The target is a cytoplasmic protein from Lactobacillales.

Target sequence: MEKVTVKKRQVIQVEGTGKEKNLAFANALNQIHNRVLKEKDDVIVRIEPLDIQIIRAEQETFTERFLFFFLPRTRADYRVLLDVEVEITLIEMEMIPFVEKRVSDPNGLPIPFSKKKRVHKEAN

Starting antibody Fv, each chain numbered sequentially: VH: QVQLQESGPGLVKPSETLSLTCAVSGYSISDGAIWGWIRQPPGKGLEWIGSITILGITDYNPSLKSRVTISVDTSKNQFSLKLSSVTAADTAVYYCAGILVNGDPGWNWGQGTLVTVSS VL: QSVLTQPPSVSAAPGQKVTISCSGSSSNIGGYSVSWYQQLPGTAPKRLIYDDDERPSGIPDRFSGSKSGTSATLGITGLQTGDEADYYCGTWEGFLTTVFGGGTKLEIK

Predicted structure:
């Protein structure tokens, strides 16, 4: 029995921002599905993060003030840049070995038996 | 405007599995930061059950963790809760809730649905 | 039982003011912003305060929030009978973990 899924590993760089540290991380990780490199027809079954490397983690501070008041309030936004190693389970559609089976034309025009071609594309 | 709506059976027998779905409208669930379930037993306070991200990373209340599964279905714009082996102590109003990406860090609550565990 | 500690109830007359405290630790209030939720009888909670002291659209400025160290405070001035509700503080305690206070019942007498 051939397996229909293939597992590959990629390191995907993602960035996220948020008003909390955990939200910046969640927003970054939620970008992973948009950044996965795959062939156009491939089907992603699962993405599993294996490891996270923090490239940058910043607390961006700024002071809010009212127009004529000098009662500043310090606020922070959080930004993370991550390299995330993922294991991707996918189906490579081009690697599926479809076997040609000639059948009669449903409109009543018979096709001679010709069952010789098998299309198979090697992976790059 | 984002709306969250719980659905599921209002009555569950002891030892069975409580199963709820939260339908999200007016907002793509894939654009949310965190989605969660919170419950409130009658006359009592709020209890966080668990949370999930779009990538499927979960965290659960330690007191419930052995019985809880939260999942997300982006194609239906829904997420769900399963709580196994229920008892009368699991009778509560169940809320789904969400943290939006460009919103504030507080929960946006659903309407709540009462689930009664009774023979 | 709750991770965050709130008084079980507070009361005051109409027009007066109250404060509701919420006490936590360095792992929650000390590290993350606090939200406050109002729950009117028979209804779902709604956001009252977020990011320690911000009000969502539609919340009057007689509601205020503040935080110092590991404690947060909700202030309500000009009390109205419609403010009679349960009030909850909530915050994060880790990546996905949310913790709540036990709730404070506000009675208007």
């Amino acid at each position: 029995m051939e397996k229909v899924t293939v597992k590959k590993r990629q390191v995907i760089q993602v960035e996220g921002t948020g008003k909390e540290k955990n939200l910046a991380f969640a927003n970054a990780l939620n970008q992973i599905h948009n950044r996965v490199l795959k062939e156009k027809d491939d089907v992603i079954v699962r993405i599993e993060p294996l490891d996270i490397q923090i490239i940058r983690a910043e607390q961006e501070t700024f002071t809010e003030r009212f127009l004529f008041f000098f009662l500043p309030r310090t606020r922070a936004d959080y930004r993370v840049l991550l390299d995330v190693e993922v294991e991707i389970t996918l189906i490579e559609m081009e690697m599926i070995p479809f076997v040609e089976k000639r059948v009669s034309d449903p409109n009543g025009l018979p096709i001679p038996f010709s069952k010789k071609k098998r299309v198979h594309k090697e992976a790059n | 405007q984002v709306q969250l709506q719980e659905s599921g059976p209002g009555l569950v027998k002891p030892s069975e599995t409580l199963s709820l779905t939260c339908a999200v409208s007016g907002y793509s669930i894939s654009d949310g930061a965190i989605w969660g379930w919170i419950r409130q037993p009658p006359g009592k306070g709020l209890e966080w059950i668990g949370s999930i991200t779009i990538l499927g990373i979960t965290d659960y209340n330690p007191s419930l963790k052995s019985r809880v599964t939260i999942s997300v279905d982006t194609s239906k714009n829904q997420f769900s809760l399963k709580l196994s082996s229920v008892t009368a102590a699991d009778t509560a109003v169940y809320y789904c809730a969400g943290i939006l990406v460009n919103g504030d860090p507080g929960w946006n609550w659903g309407q709540g649905t009462l689930v009664t565990v009774s023979s | 039982q709750s991770v965050l500690t709130q008084p079980p109830s507070v009361s005051a007359a109409p027009g007066q003011k109250v404060t509701i405290s919420c006490s936590g630790s360095s792992s929650n209030i000390g590290g993350y912003s606090v939200s406050w939720y109002q729950q009117l009888p028979g209804t779902a909670p709604k956001r009252l305060i977020y990011d320690d002291d911000e009000r969502p659209s539609g919340i009057p400025d007689r509601f205020s929030g503040s935080k110092s160290g590991t404690s947060a405070t909700l202030g309500i001035t000009g009390l109205q009978t419609g403010d009679e509700a349960d009030y909850y503080c909530g915050t994060w305690e880790g990546f996905l973990t949310t913790v709540f206070g036990g709730g404070t019942k506000l009675e208007i007498k």

All structures and changes in binding described here are computed predictions, not measurements.

## Trial 1: heavy 57

The replacement heavy p.Ile57Val is expected to reduce affinity relative to the starting design, which remains the current lead. In CDR-H2, Ile57 only grazes target Leu29 and Pro49, and the shorter valine keeps no stable contact. Light Gly31 also loses its backbone hydrogen bond to target Lys21. Even a marginal hydrophobic contact may be worth keeping.

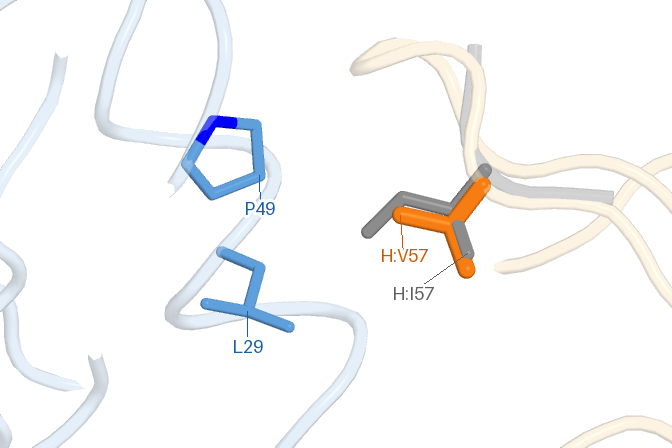
Heavy p.Ile57Val beside target Leu29 and Pro49, with the old side chain gray, the new one orange and target residues blue. Here and below, any dashes link polar atoms that lie close in one sampled model; some don't hold up in repeat predictions, and the text doesn't count them.

## Trial 2: heavy 55 and 57, light 92

Heavy p.Leu55Glu + heavy p.Ile57Thr + light p.Trp92Ile is predicted to be severely damaging. In the current lead, heavy Leu55 rests against target Ile32, Ile47 and Pro49, and light Trp92 against target Glu20 and Asn22. The variant cannot be placed reliably. A carboxylate probably suits that hydrophobic patch poorly, but any of the replacements could contribute.

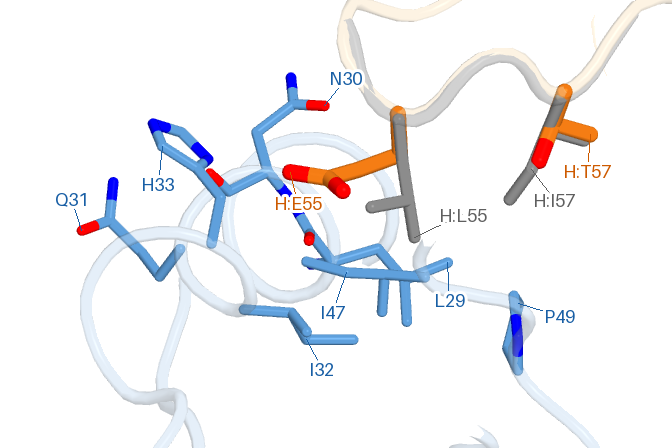
Heavy p.Leu55Glu + p.Ile57Thr, overlaid on the earlier pose, near target Leu29, Ile32, Ile47 and Pro49.

## Trial 3: light 33

Light p.Ser33Asp is expected to reduce affinity sharply. This CDR-L1 serine hydrogen-bonds to target Glu20. Aspartate would bring two negative charges together, a plausible cause, although the variant's binding geometry is too uncertain to confirm it.

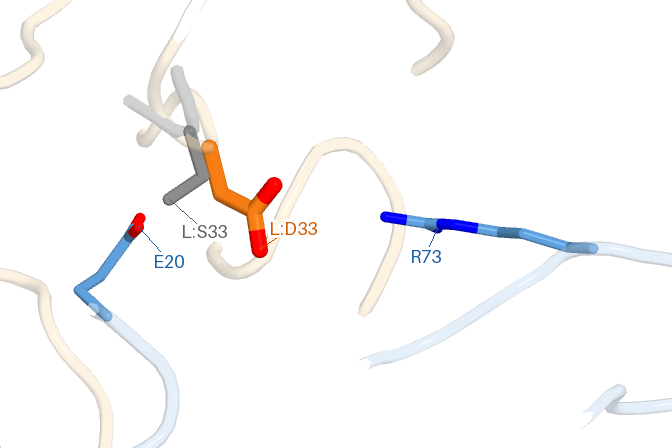
Light p.Ser33Asp with target Glu20 and Arg73.

## Trial 4: heavy 57

Heavy p.Ile57His is predicted to be highly damaging. No dependable pose emerges, but the polar ring may fit badly where isoleucine brushes target Leu29 and Pro49. Together with valine, it suggests that both reach and aliphatic character matter here.

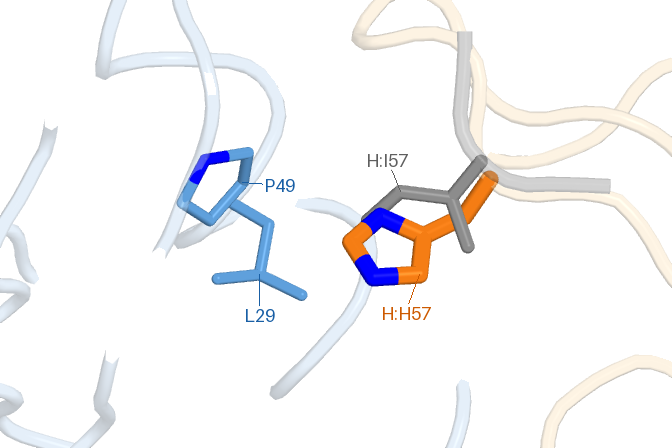
Heavy p.Ile57His with target Leu29 and Pro49.

## Trial 5: light 33 and 94

Light p.Ser33Asp + p.Gly94Asp is expected to reduce affinity greatly. One acid again replaces the serine facing target Glu20, and another replaces a CDR-L3 glycine that skims target Asn22. The resulting complex is uncertain. Since Asp33 is damaging alone, little can be learned about position 94.

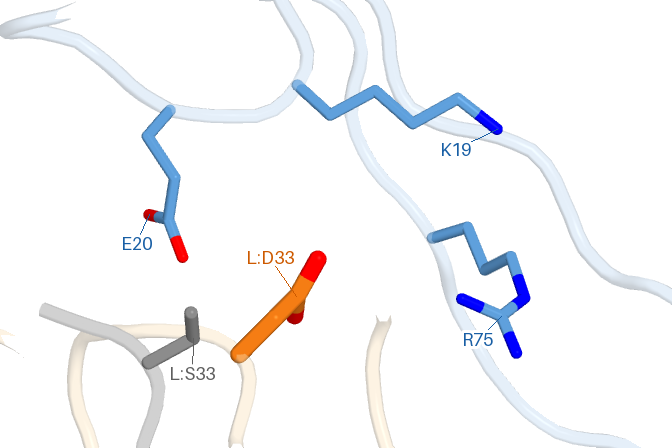
Light p.Ser33Asp with target Lys19, Glu20 and Arg75.

## Trial 6: heavy 53

Heavy p.Thr53Ile is expected to enhance affinity, and the variant becomes the current lead. The CDR-H2 threonine hardly reaches target Asn30, whereas isoleucine packs against Leu29 on the target helix. Exchanging a hydroxyl for hydrocarbon probably extends the hydrophobic interface. Heavy Leu55 now also meets target Leu29, and heavy Ile54 and Thr74 reach target His33, although CDR-L2 loses some packing against target Arg73 and Arg75.

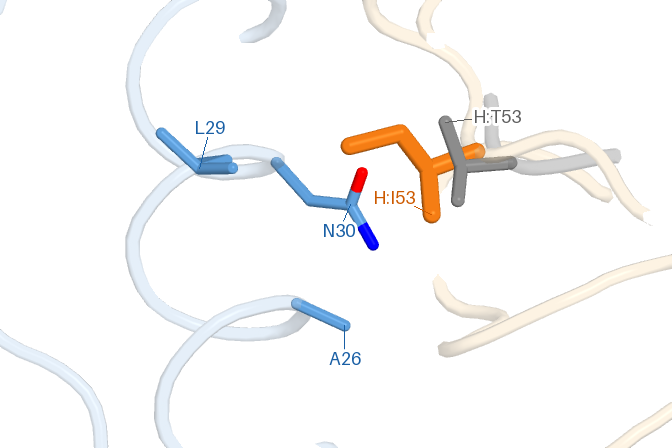
Heavy p.Thr53Ile with target Ala26, Leu29 and Asn30.

## Trial 7: heavy 99, light 51

Heavy p.Ile99Tyr + light p.Asp51Glu is predicted to be advantageous, and both replacements are carried forward. In CDR-H3, tyrosine keeps isoleucine's contact with target Leu23. In CDR-L2, Asp51 forms a salt bridge with target Arg75 but lies close to target Glu20. The longer glutamate instead lies against target Lys19 and makes a backbone hydrogen bond with Arg75. Reduced repulsion may outweigh the loss of heavy-chain backbone hydrogen bonds to target Asn30, but neither replacement is tested alone.

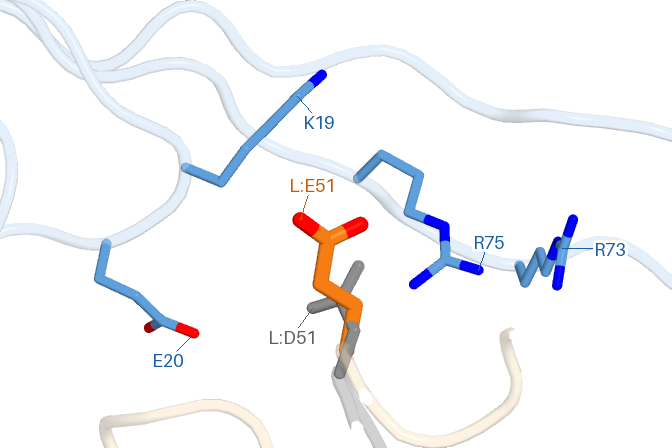
Light p.Asp51Glu with target Lys19, Glu20, Arg73 and Arg75.

## Trial 8: light 33, 51 and 54

Light p.Ser33Asn + p.Glu51Asp + p.Glu54Asp is expected to reduce affinity. Asn33 preserves the hydrogen bonds to target Glu20. Asp51 gains a salt bridge with target Lys19 but again approaches Glu20, while shortening residue 54 removes its salt bridges with target Arg73 and Arg75. The penalty may be electrostatic, though it cannot be assigned to one position.

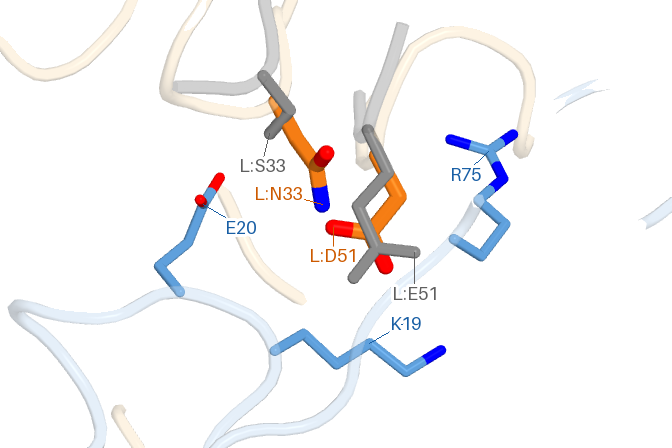
Light p.Ser33Asn + p.Glu51Asp with target Lys19, Glu20 and Arg75.

## Trial 9: heavy 30, light 33

Heavy p.Ser30Ile + light p.Ser33Tyr is predicted to be tolerated without gain, so the current lead stands. In CDR-H1, isoleucine gives up serine's backbone hydrogen bond to target Asn34. Light Tyr33 spreads across target Lys19, Glu20 and Arg75, keeping the backbone hydrogen bond to Glu20 but losing the side-chain one. Added packing may roughly balance lost polar contacts.

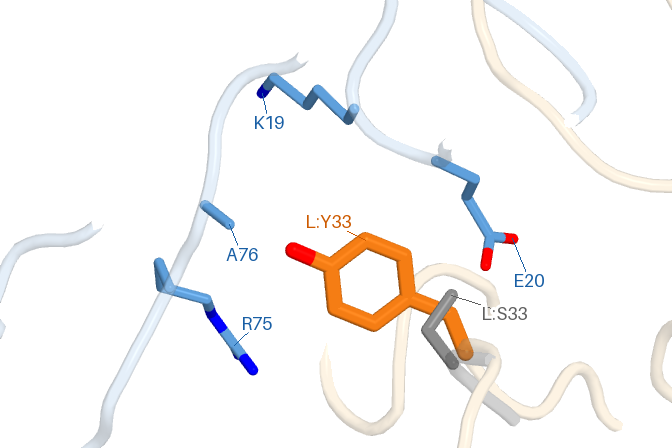
Light p.Ser33Tyr with target Lys19, Glu20, Arg75 and Ala76.

## Trial 10: light 33 and 97

Light p.Ser33Tyr + p.Thr97Ser is expected to leave affinity about the same and is not retained. Residue 97, in CDR-L3, has no lasting target contact in either form. Tyrosine again covers target Lys19, Glu20 and Arg75, while light Trp92 loses contact with Glu20 and light Glu54 loses its salt bridge with Arg75. These losses may offset the new packing.

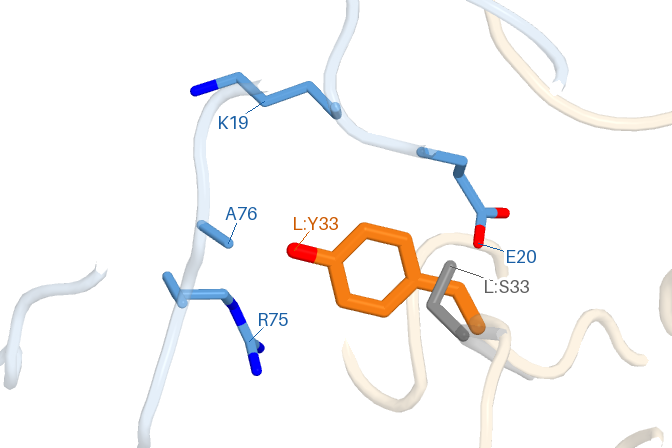
Light p.Ser33Tyr beside target Lys19, Glu20, Arg75 and Ala76.

## Trial 11: heavy 30, light 54

Heavy p.Ser30Val + light p.Glu54Asn is predicted to be tolerated, leaving the current lead in place. Valine trades the backbone hydrogen bond to target Asn34 for packing. Asparagine only brushes target Arg73 and Arg75, where glutamate forms salt bridges. Unless valine compensates, those bridges seem to contribute little, which weakens them as an explanation for trial 8.

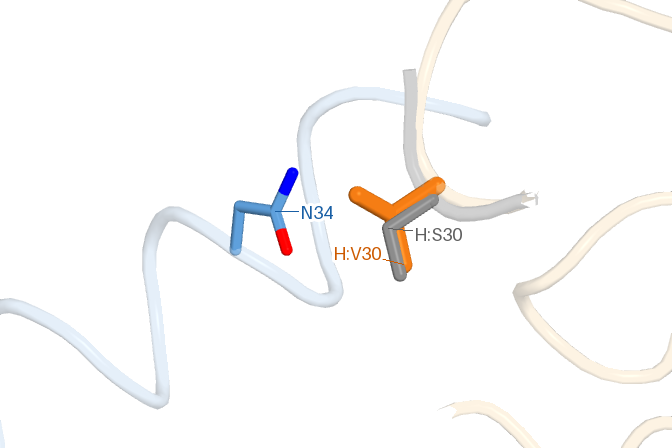
Heavy p.Ser30Val with target Asn34.

## Trial 12: heavy 55, light 51 and 95

Heavy p.Leu55Phe + light p.Glu51Trp + light p.Phe95Asn is expected to reduce affinity drastically. Phe55 keeps target Ile32 but exchanges Leu29 and Pro49 for His33 and Ile47. Trp51 still meets target Lys19 and Arg75, though without a complementary charge. In CDR-L3, Asn95 retains the backbone hydrogen bond to target Asn22 but loses the ring's packing against Asn22, Phe25, Ala26 and Leu29. Uncovering this helix face is a likely cost, though it is not isolated here.

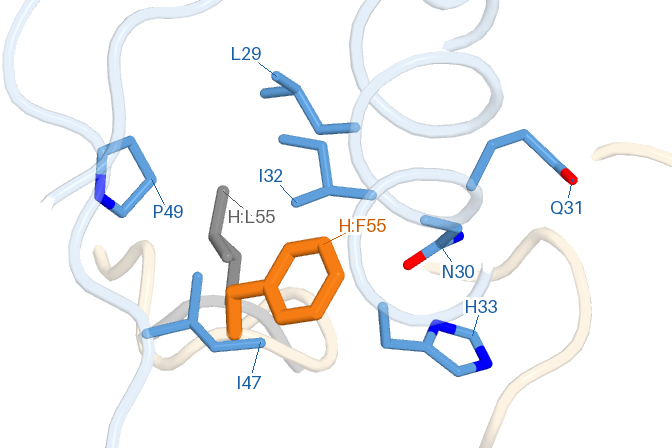
Heavy p.Leu55Phe with target Leu29, Ile32, His33, Ile47 and Pro49.

## Trial 13: heavy 30

Alone, heavy p.Ser30Ile is predicted to be neutral and is not adopted. The backbone hydrogen bond to target Asn34 gives way to glancing contacts with Asn30 and Asn34. With serine, valine and isoleucine all accommodated, this position appears permissive.

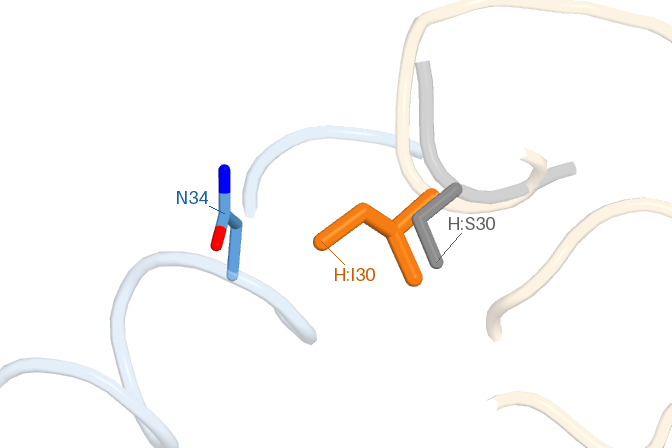
Heavy p.Ser30Ile with target Asn34.

## Trial 14: light 53 and 54

Little change in affinity is expected from light p.Asp53Tyr + p.Glu54Gln, and the current lead is kept. Both CDR-L2 positions lose their salt bridges with target Arg73 and Arg75. Gln54 makes no persistent contact, but Tyr53 lies against both arginines and hydrogen-bonds to target Glu64, while light Asp52 gains a salt bridge with Arg75. The arginines apparently accept different kinds of partner.

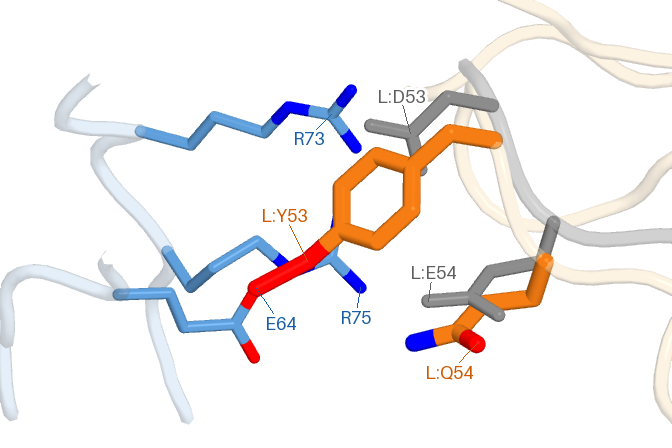
Light p.Asp53Tyr + p.Glu54Gln with target Glu64, Arg73 and Arg75.

## Trial 15: light 95

Light p.Phe95Ser is predicted to be severely damaging. Serine keeps the backbone hydrogen bond to target Asn22 but none of the packing against Asn22, Phe25, Ala26 and Leu29. Light Glu51 also loses its backbone hydrogen bond to target Arg75. This single replacement points to the phenyl ring as a hydrophobic anchor, whose loss could also explain much of trial 12.

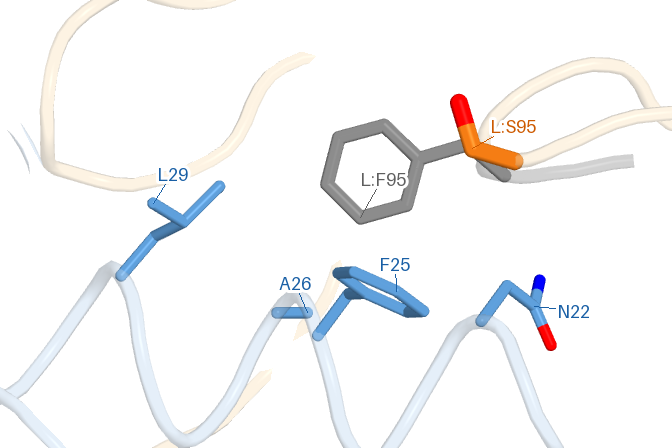
Light p.Phe95Ser with target Asn22, Phe25, Ala26 and Leu29.

## Trial 16: heavy 33 and 105, light 33

Heavy p.Ala33Asp + heavy p.Pro105His + light p.Ser33Tyr is expected to enhance affinity, and all three are kept. Heavy Asp33 preserves alanine's backbone hydrogen bond to target Asn30. In CDR-H3, His105 reaches target Lys19 and Leu23, where proline has no stable contact. Light Tyr33 again covers target Lys19, Glu20 and Arg75.

Nearby, heavy Val101 gains packing with target Leu23, heavy Asn102 hydrogen-bonds to target Asn27, and light Glu51 forms a salt bridge with Lys19. Because the earlier Tyr33 variants are neutral, closer engagement of CDR-H3 is a plausible explanation, but the individual contributions remain unresolved.

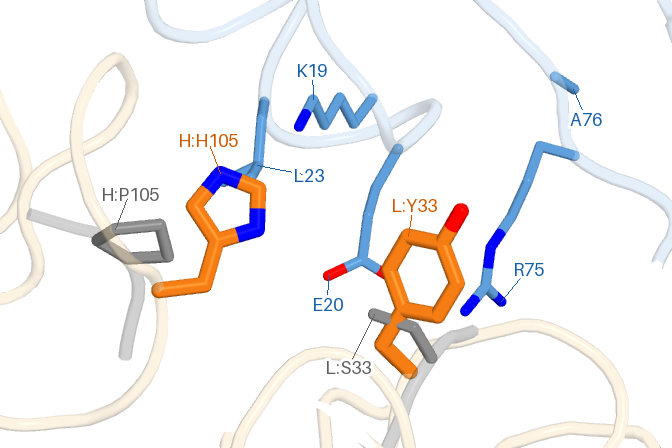
Light p.Ser33Tyr + heavy p.Pro105His with target Lys19, Glu20, Leu23 and Arg75.

## The resulting design

The variant from trial 16 is the best overall. It carries heavy p.Ala33Asp + p.Thr53Ile + p.Ile99Tyr + p.Pro105His and light p.Ser33Tyr + p.Asp51Glu. Together these are expected to enhance affinity greatly over the start, with moderate confidence in the modelled interface.

Final sequence: VH: QVQLQESGPGLVKPSETLSLTCAVSGYSISDGDIWGWIRQPPGKGLEWIGSIIILGITDYNPSLKSRVTISVDTSKNQFSLKLSSVTAADTAVYYCAGYLVNGDHGWNWGQGTLVTVSS VL: QSVLTQPPSVSAAPGQKVTISCSGSSSNIGGYYVSWYQQLPGTAPKRLIYEDDERPSGIPDRFSGSKSGTSATLGITGLQTGDEADYYCGTWEGFLTTVFGGGTKLEIK

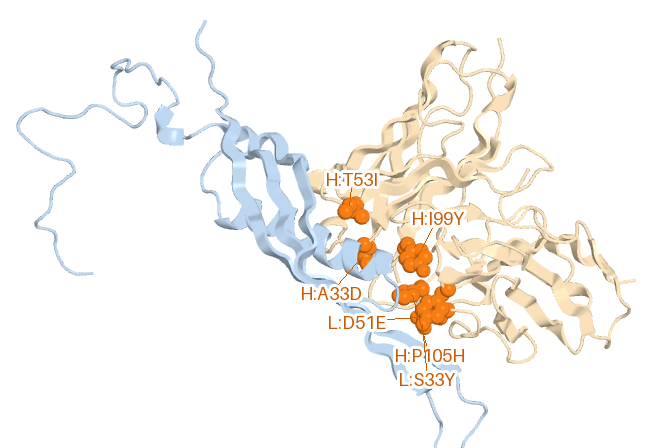
The final complex, with the target pale blue, the binder pale orange and side chains that differ from the start as orange spheres.

The predictions favor hydrophobic coverage of the target helix and the adjoining Pro49: an aromatic ring at light 95 over target Phe25, Ala26 and Leu29, and isoleucine at heavy 53 and 57. Leucine appears suitable at heavy 55, as do rings at heavy 99, heavy 105 and light 92 around target Leu23, although that evidence comes from combined replacements.

Near target Lys19 and Glu20, they favor glutamate at light 51 and an uncharged serine or tyrosine at light 33. Heavy 30 and light 53 and 54 allow more variety. The choices to avoid are aspartate at light 33, small polar residues at light 95, valine or histidine at heavy 57 and, less certainly, a negative charge at heavy 55.